# Nanobody substitutions against a Variovorax MJ0042 family finger-like domain-containing protein

Target sequence: MALEKMLEVLRERLDVEKARDSQKAVWQAFWNEAQKESGKPIPCPFCFVHTNQVNRIIPLPNEGKVARGRCEVCRNEYRWPDADA

Starting nanobody (both chains numbered sequentially): QVQLQESGGGLVQAGGSLRLSCAASGSTFNIYYTGWYRQAPGKEREFVAAILRSGLTVYADSVKGRFTISRDNAKNTVYLQMNSLKPEDTAVYYCAVDLLDPSGEEYWGQGTQVTVSS

Predicted structure:
């Protein structure tokens, strides 16, 4: 699923930014909240690790079968496969 | 550089309530969030709730609606109010703080036992 691939990419970014397991758990809780409440932000992993802020990833137009999103604050871009986007 | 002391655990009947406290001392100015975690025997430690410096809170699905995290900045203390307790809430509860600095330290309390009997 596209959401599973997005989660994989965002979790990999937490690892790249050297998040501790406790930070990952808190970030994951905000991700879970966003899946259940449509108005809640999908949290940018870069911002969470380095500023402890929950900043929204904004969806961008796909490039073919590649989905994209960008953090509205730090402007980091994230990409994941999405055959049905 | 930061010391954490949990308190408030104990034995309670199902449906009851407890309030856990996590008192922080030492160099507390860099604390970015405080989290509660729990570990039952034979299980992996799991996230319970967190409160960020901003005041934003988040909960594990299993406790949402029953547990409330709050903070008293004057006392450097974070609370976990646990209502409608169930036997599956039985665990050692730990608080942990995370500091902003990427080279900073993560600090954990010693834990407080919560036992919920049916």
């Amino acid at each position: 699923m596209a959401l599973e691939k997005m989660l994989e990419v965002l979790r990999e970014r937490l690892d790249v930014e050297k998040a501790r397991d406790s930070q990952k758990a808190v970030w994951q809780a905000f991700w879970n909240e966003a899946q259940k409440e449509s108005g809640k932000p999908i949290p940018c992993p870069f911002c969470f690790v380095h500023t402890n802020q929950v900043n929204r990833i904004i969806p961008l137009p796909n490039e073919g079968k590649v989905a994209r999103g960008r953090c509205e604050v730090c402007r980091n871009e994230y990409r994941w496969p999405d055959a049905d986007a | 550089q930061v010391q954490l002391q949990e308190s408030g655990g104990g034995l309670v009947q199902a449906g009851g309530s407890l309030r856990l406290s996590c008192a922080a001392s030492g160099s507390t100015f860099n604390i970015y969030y405080t989290g509660w975690y729990r570990q039952a025997p034979g299980k992996e430690r799991e996230f319970v709730a967190a409160i960020l410096r901003s005041g934003l809170t988040v909960y594990a699905d299993s406790v949402k609606g029953r547990f409330t995290i709050s903070r008293d900045n004057a006392k450097n203390t974070v609370y976990l109010q646990m209502n409608s307790l169930k036997p599956e809430d039985t665990a050692v509860y730990y608080c942990a703080v995370d500091l902003l600095d990427p080279s900073g330290e993560e600090y954990w309390g010693q834990g407080t036992q919560v036992t919920v009997s049916s």

All structures and changes in binding were computed, and none was checked by experiment.

## Contacts across the three CDRs

Trial 1 made L52A in CDR2, where the binder's leucine packed on target Phe30. Predicted affinity fell far below that of the starting design, which stayed the parent. No reliable pose emerged; alanine was probably too short to cover the aromatic ring.

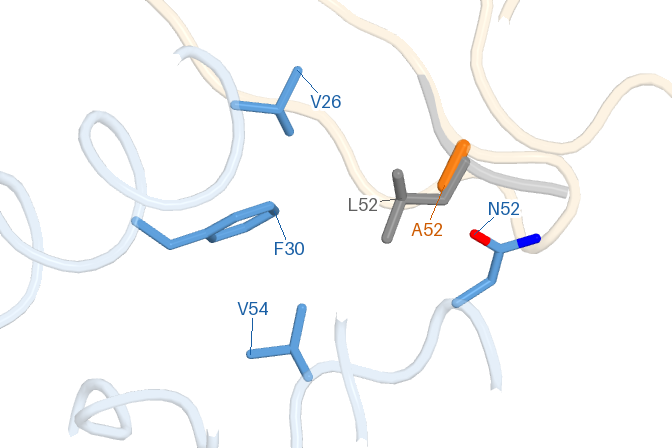
L52A near target Val26, Phe30, Asn52 and Val54, with the old side chain gray, the new one orange and target residues blue. These views use one predicted model apiece and draw its polar contacts as dashes; some don't hold up in repeat predictions, and the text doesn't count them.

Trial 2 made L100Q in CDR3, replacing a leucine that rested on target Thr51. The target was predicted to be engaged better, and this variant became the parent. The glutamine held no lasting contact, so the interface did not explain the gain, though a polar residue may suit this edge.

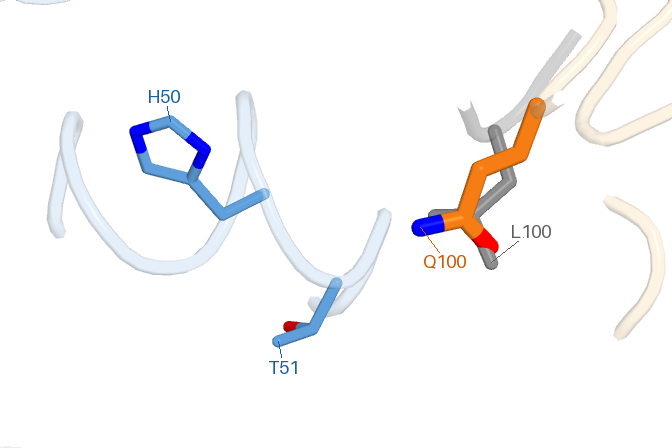
L100Q near target His50 and Thr51.

Trial 3 made Y32D in CDR1. The tyrosine packed on target Thr51 and Asn52, and its backbone hydrogen-bonded to Asn52. The variant was a stronger predicted binder and became the parent. Aspartate packed on and hydrogen-bonded to Asn52, while binder Asp98 lost a hydrogen bond to target Gln23. This polar patch apparently did not need a ring.

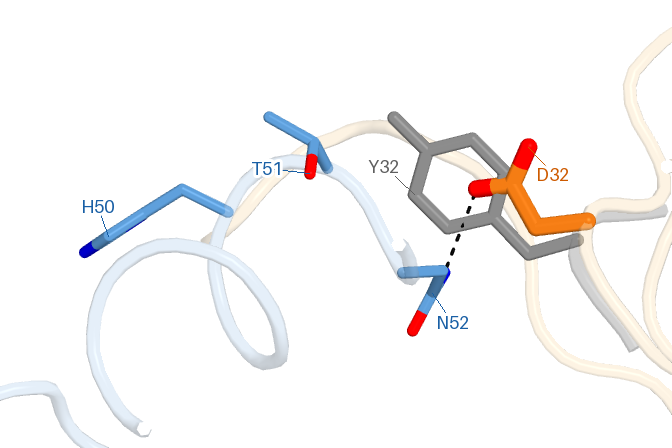
Y32D near target His50, Thr51 and Asn52.

Trial 4 made E106D in CDR3, shortening a glutamate that packed and formed a salt bridge with target Arg20 and hydrogen-bonded to Ser22. The predicted effect on affinity was detrimental, and the parent was kept. Aspartate retained the polar interactions but lost the packing on Arg20, a possible cost of its shorter reach.

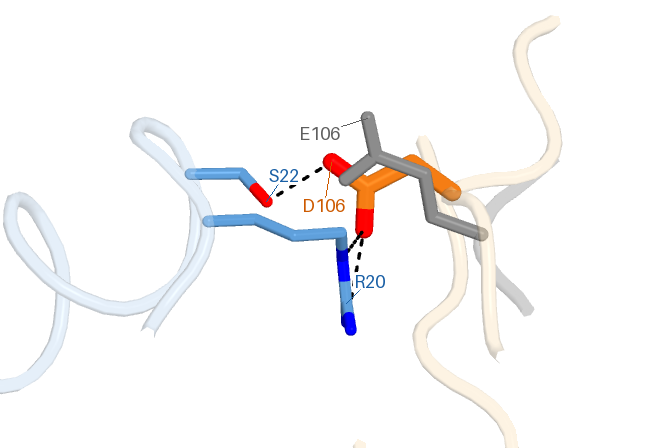
E106D near target Arg20 and Ser22.

Trial 5 made Y33L in CDR1, where the tyrosine lay against target Val26, Phe48 and Asn52. It was predicted to preserve affinity and was not adopted. Leucine reached the same residues, suggesting that an aliphatic side chain sufficed. Binder Glu106 lost its salt bridge to target Arg20.

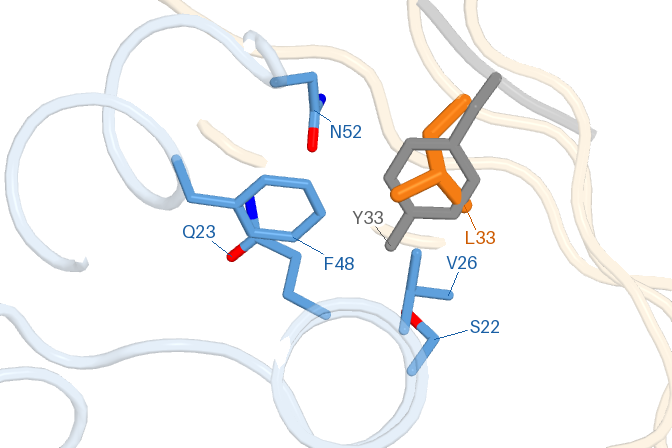
Y33L near target Val26, Phe48 and Asn52.

## CDR2 and the base of CDR3

Trial 6 combined L52Y+V58F+D98Y+P102V. Binder Leu52 packed on target Phe30, and Val58 on Ala29 and Phe30. Asp98 formed a salt bridge with target Arg20, packed on Gln23 and hydrogen-bonded to Asn52, while Pro102 had no stable contact. Modelled binding deteriorated sharply, and the set was discarded. No dependable pose was found. Crowding around Phe30 or loss of the acid could have been responsible, but neither was isolated.

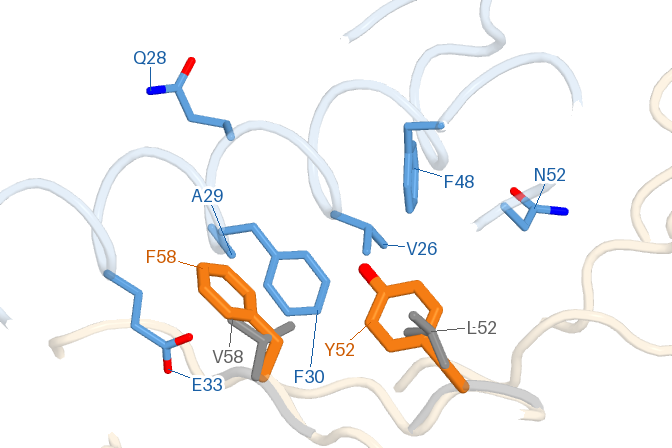
V58F and L52Y laid onto the parent's pose, near target Val26, Ala29, Phe30 and Glu33.

Trial 7 made L56Y in CDR2, where leucine packed on target Phe30 and Val54. Predicted affinity decreased, so the parent stood. Tyrosine kept that packing and added a hydrogen bond to target Glu33, leaving the decline unexplained by the contacts.

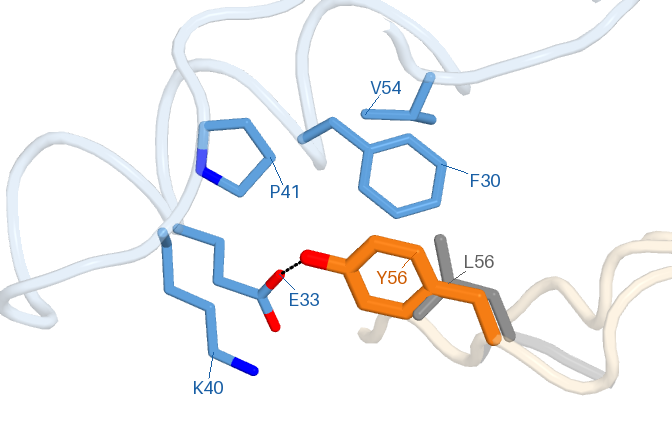
L56Y near target Phe30, Glu33 and Val54.

Trial 8 made L99W at a CDR3 position that only grazed target Asn52. The modelled variant engaged the target less well and was dropped. Tryptophan found no steady partner, although binder Gln100 gained a hydrogen bond to the target's His50 backbone. The large ring may have been a burden with nothing to pack against.

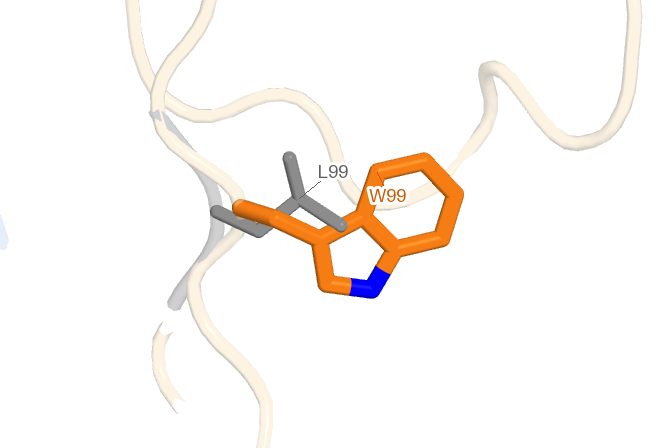
L99W, with no target residue close enough to be drawn.

Trial 9 made D98Q, removing the binder charge that paired with target Arg20 from a residue that also contacted Gln23 and Asn52. The variant was a comparable predicted binder, and the parent was retained. Glutamine hydrogen-bonded to Arg20 and still packed on Gln23, but the Asn52 bond disappeared, as did binder Glu106's salt bridge. A neutral polar partner for Arg20 seemed adequate.

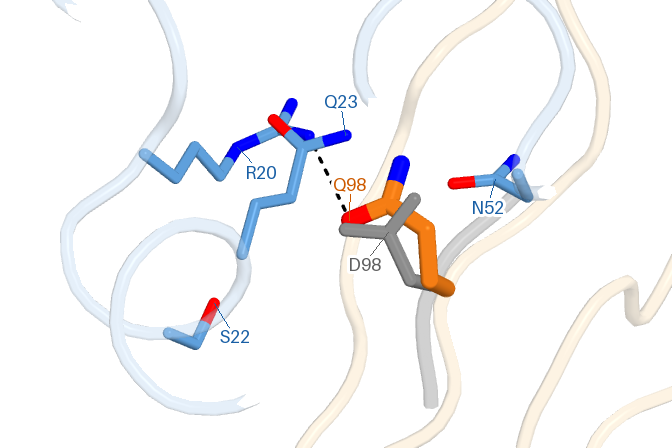
D98Q near target Arg20, Gln23 and Asn52.

Trial 10 made L52I, exchanging the leucine on target Phe30 for its isomer. The predicted effect was strongly detrimental, and the leucine stayed. Isoleucine only brushed target Phe30, Asn52 and Val54. Branching nearer the backbone probably spoiled the fit, implying that shape mattered as well as hydrophobicity.

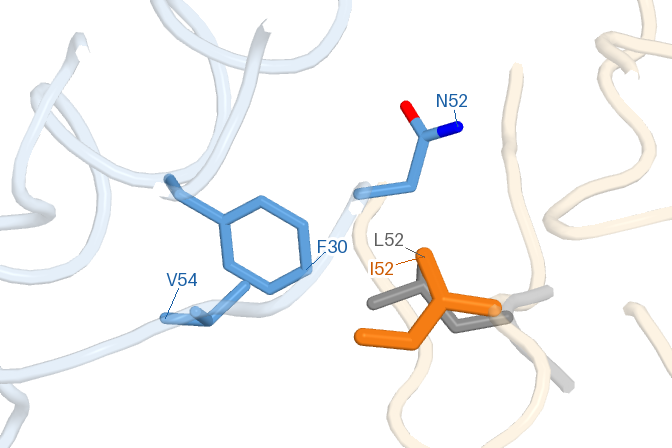
L52I near target Phe30, Asn52 and Val54.

## The Phe30 face and the Arg20 edge

Trial 11 combined Y33L+L56R+G104P+E106D. Binder Tyr33 packed on target Val26, Phe48 and Asn52, and Leu56 on Phe30 and Val54. Gly104 skimmed target Arg20, while Glu106 engaged Arg20 and Ser22. The set was predicted to enhance affinity and became the parent.

Leu33 kept the tyrosine's contacts, and Pro104 still only skimmed Arg20. Arg56 packed on Phe30 and formed a salt bridge with target Glu33, displacing binder Lys64, despite sitting near the like-charged target Lys40. Asp106 lost the salt bridge but packed on Arg20 and Ser22, hydrogen-bonding to Ser22's side chain and backbone. Binder Asp98 also bonded to Ser22, and framework Trp108 settled onto target Asp21 and Ser22. Since Y33L alone had been neutral and E106D unfavorable, the gain may have come from the other substitutions or from their interplay.

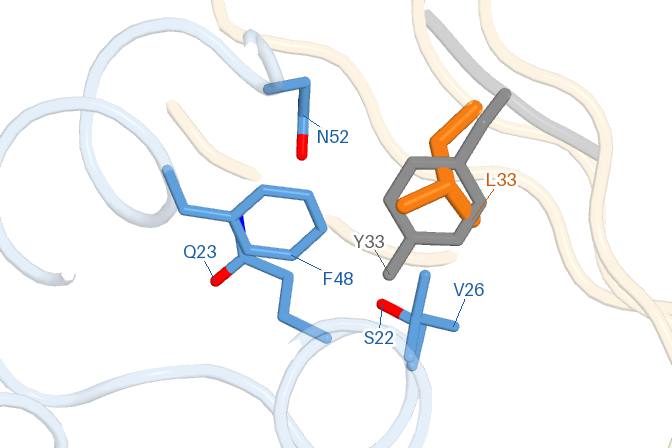
Y33L, from the combined variant, near target Val26, Phe48 and Asn52.

Trial 12 made V58L in CDR2, where valine sat on target Ala29 and Phe30. Computed binding worsened, and valine was kept. Leucine extended the packing to target Glu33; at target Asn52, binder Asp32 gained a hydrogen bond while Leu33 lost contact. The longer side chain may have nudged the binder off its seat on the helix.

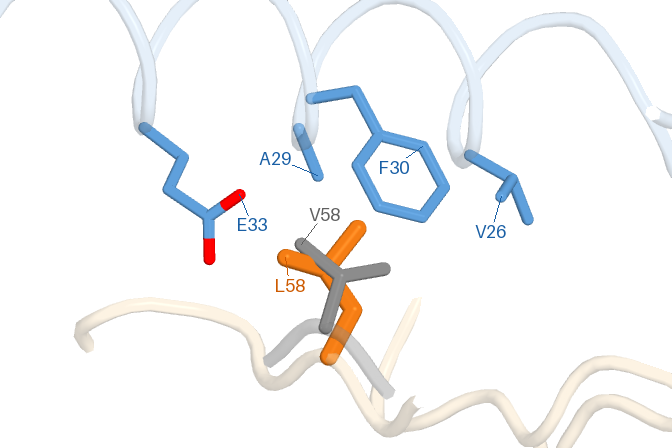
V58L near target Ala29, Phe30 and Glu33.

Trial 13 made D32G, removing the binder side chain that packed on target Asn52. Predicted affinity matched the parent's, and the substitution was not carried forward. Glycine hardly reached Asn52. Binder Leu52 gained packing on target Phe48 and Arg56 left the vicinity of Lys40, but Asp98 lost its Ser22 bond and Gln100 its His50 packing. The earlier benefit of Y32D may thus have come mostly from removing tyrosine.

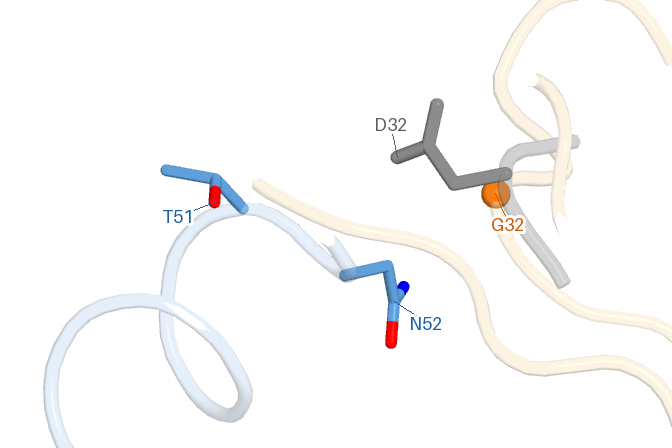
D32G near target Thr51 and Asn52.

## Packing in CDR1 and CDR2, and the CDR3 rim

Trial 14 combined L33N+L52R+R56A+T57I. Binder Leu33 packed on target Val26, Phe48 and Asn52. Leu52 and Arg56 lay on target Phe30, with Arg56 also bridging to Glu33, and Thr57 lightly touched both. The target was predicted to be engaged far worse, and the parent stood.

Asn33 retained only Asn52, Ala56 only Phe30, and Ile57 remained marginal. Arg52 packed on Val26, Phe30 and Phe48 and hydrogen-bonded to Asn52. Binder Lys64 and Asp106 regained salt bridges, but framework Tyr37 lost its hold on target Ser22. Placing polar and charged groups on a hydrophobic patch was a plausible cause, though no substitution could be singled out.

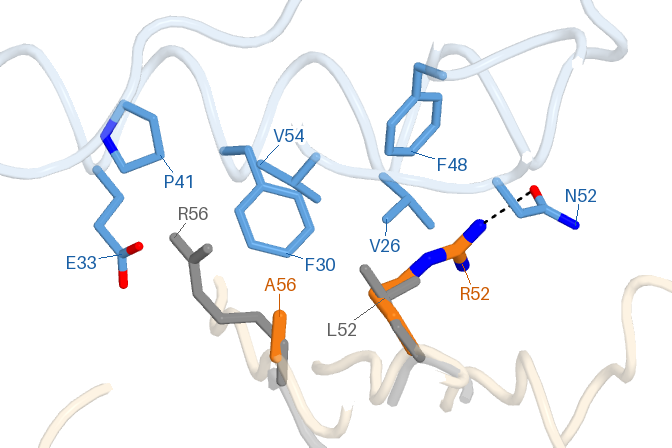
L52R and R56A near target Val26, Phe30, Glu33 and Phe48.

Trial 15 combined R56L+Q100L+P104G+D106E, restoring starting residues. Binder Arg56 contacted target Phe30 and Glu33, while Gln100 packed on His50 and Thr51 and hydrogen-bonded to the Val49 backbone. Pro104 grazed target Arg20, and Asp106 held Arg20 and Ser22. The variant was a weaker predicted binder and was set aside.

Leu56 regained Val54 and ceded Glu33 to binder Lys64. Leu100 kept the packing without the hydrogen bond, and Gly104's backbone bonded to Arg20. Glu106 kept only Arg20 packing and a bond to Ser22, while binder Asp98 and Trp108 let go of Ser22. This fitted a collective benefit from the parent's residues.

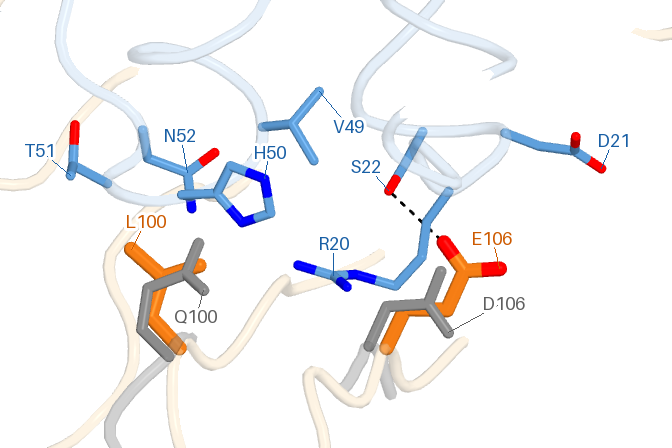
Q100L and D106E near target Arg20, Ser22, Val49, His50 and Thr51.

Trial 16 made L33F, replacing the leucine against target Val26, Phe48 and Asn52. The predicted effect was detrimental, so leucine remained. Phenylalanine kept those contacts and added Ser22 and Gln23, while binder Asp61 gained packing on target Lys36. The contacts did not explain the loss, and tyrosine had matched leucine in an earlier parent, so size alone was an unlikely cause.

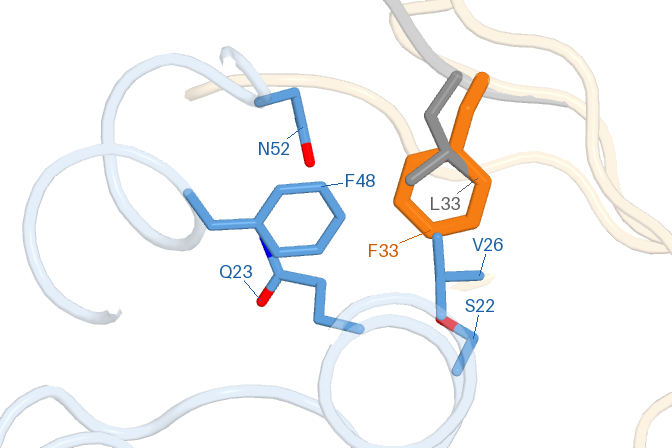
L33F near target Ser22, Gln23, Val26, Phe48 and Asn52.

## What the predictions favor

The best design came from trial 11 and carried Y32D+Y33L+L56R+L100Q+G104P+E106D. It had a confidently modelled interface and was predicted to bind far better than the starting nanobody.

Final sequence: QVQLQESGGGLVQAGGSLRLSCAASGSTFNIDLTGWYRQAPGKEREFVAAILRSGRTVYADSVKGRFTISRDNAKNTVYLQMNSLKPEDTAVYYCAVDLQDPSPEDYWGQGTQVTVSS

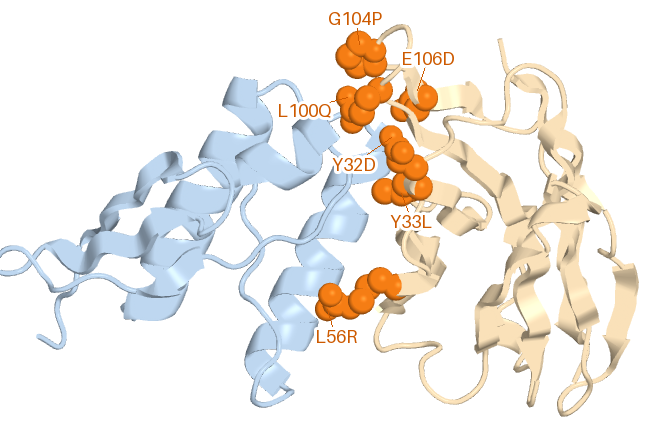
The final complex, with the target pale blue, the binder pale orange and side chains differing from the start as orange spheres.

The predictions favor closely fitted hydrophobic side chains on the target's Ala25, Val26, Ala29, Phe30 and Phe48. On the binder, that means leucine at 52, valine at 58 and leucine or tyrosine at 33, alongside the untested Phe47 and Ala50.

Around that core, they favor polar residues: glutamine at binder position 100, aspartate or glutamine at 98, and aspartate or glycine at 32. Binder Arg56 facing target Glu33, Pro104, and Asp106 facing target Ser22 are supported only as a group. The unchanged framework completes the modelled interface, with Tyr37 and Trp108 on target Ser22, Arg45 paired with Asp21, and Asp61 with Lys36.

The predictions argue most strongly against replacing binder Leu52, even with isoleucine. They also disfavor Phe33, Tyr56, Leu58, Trp99 and E106D on its own, and they show that extra contacts need not raise expected affinity.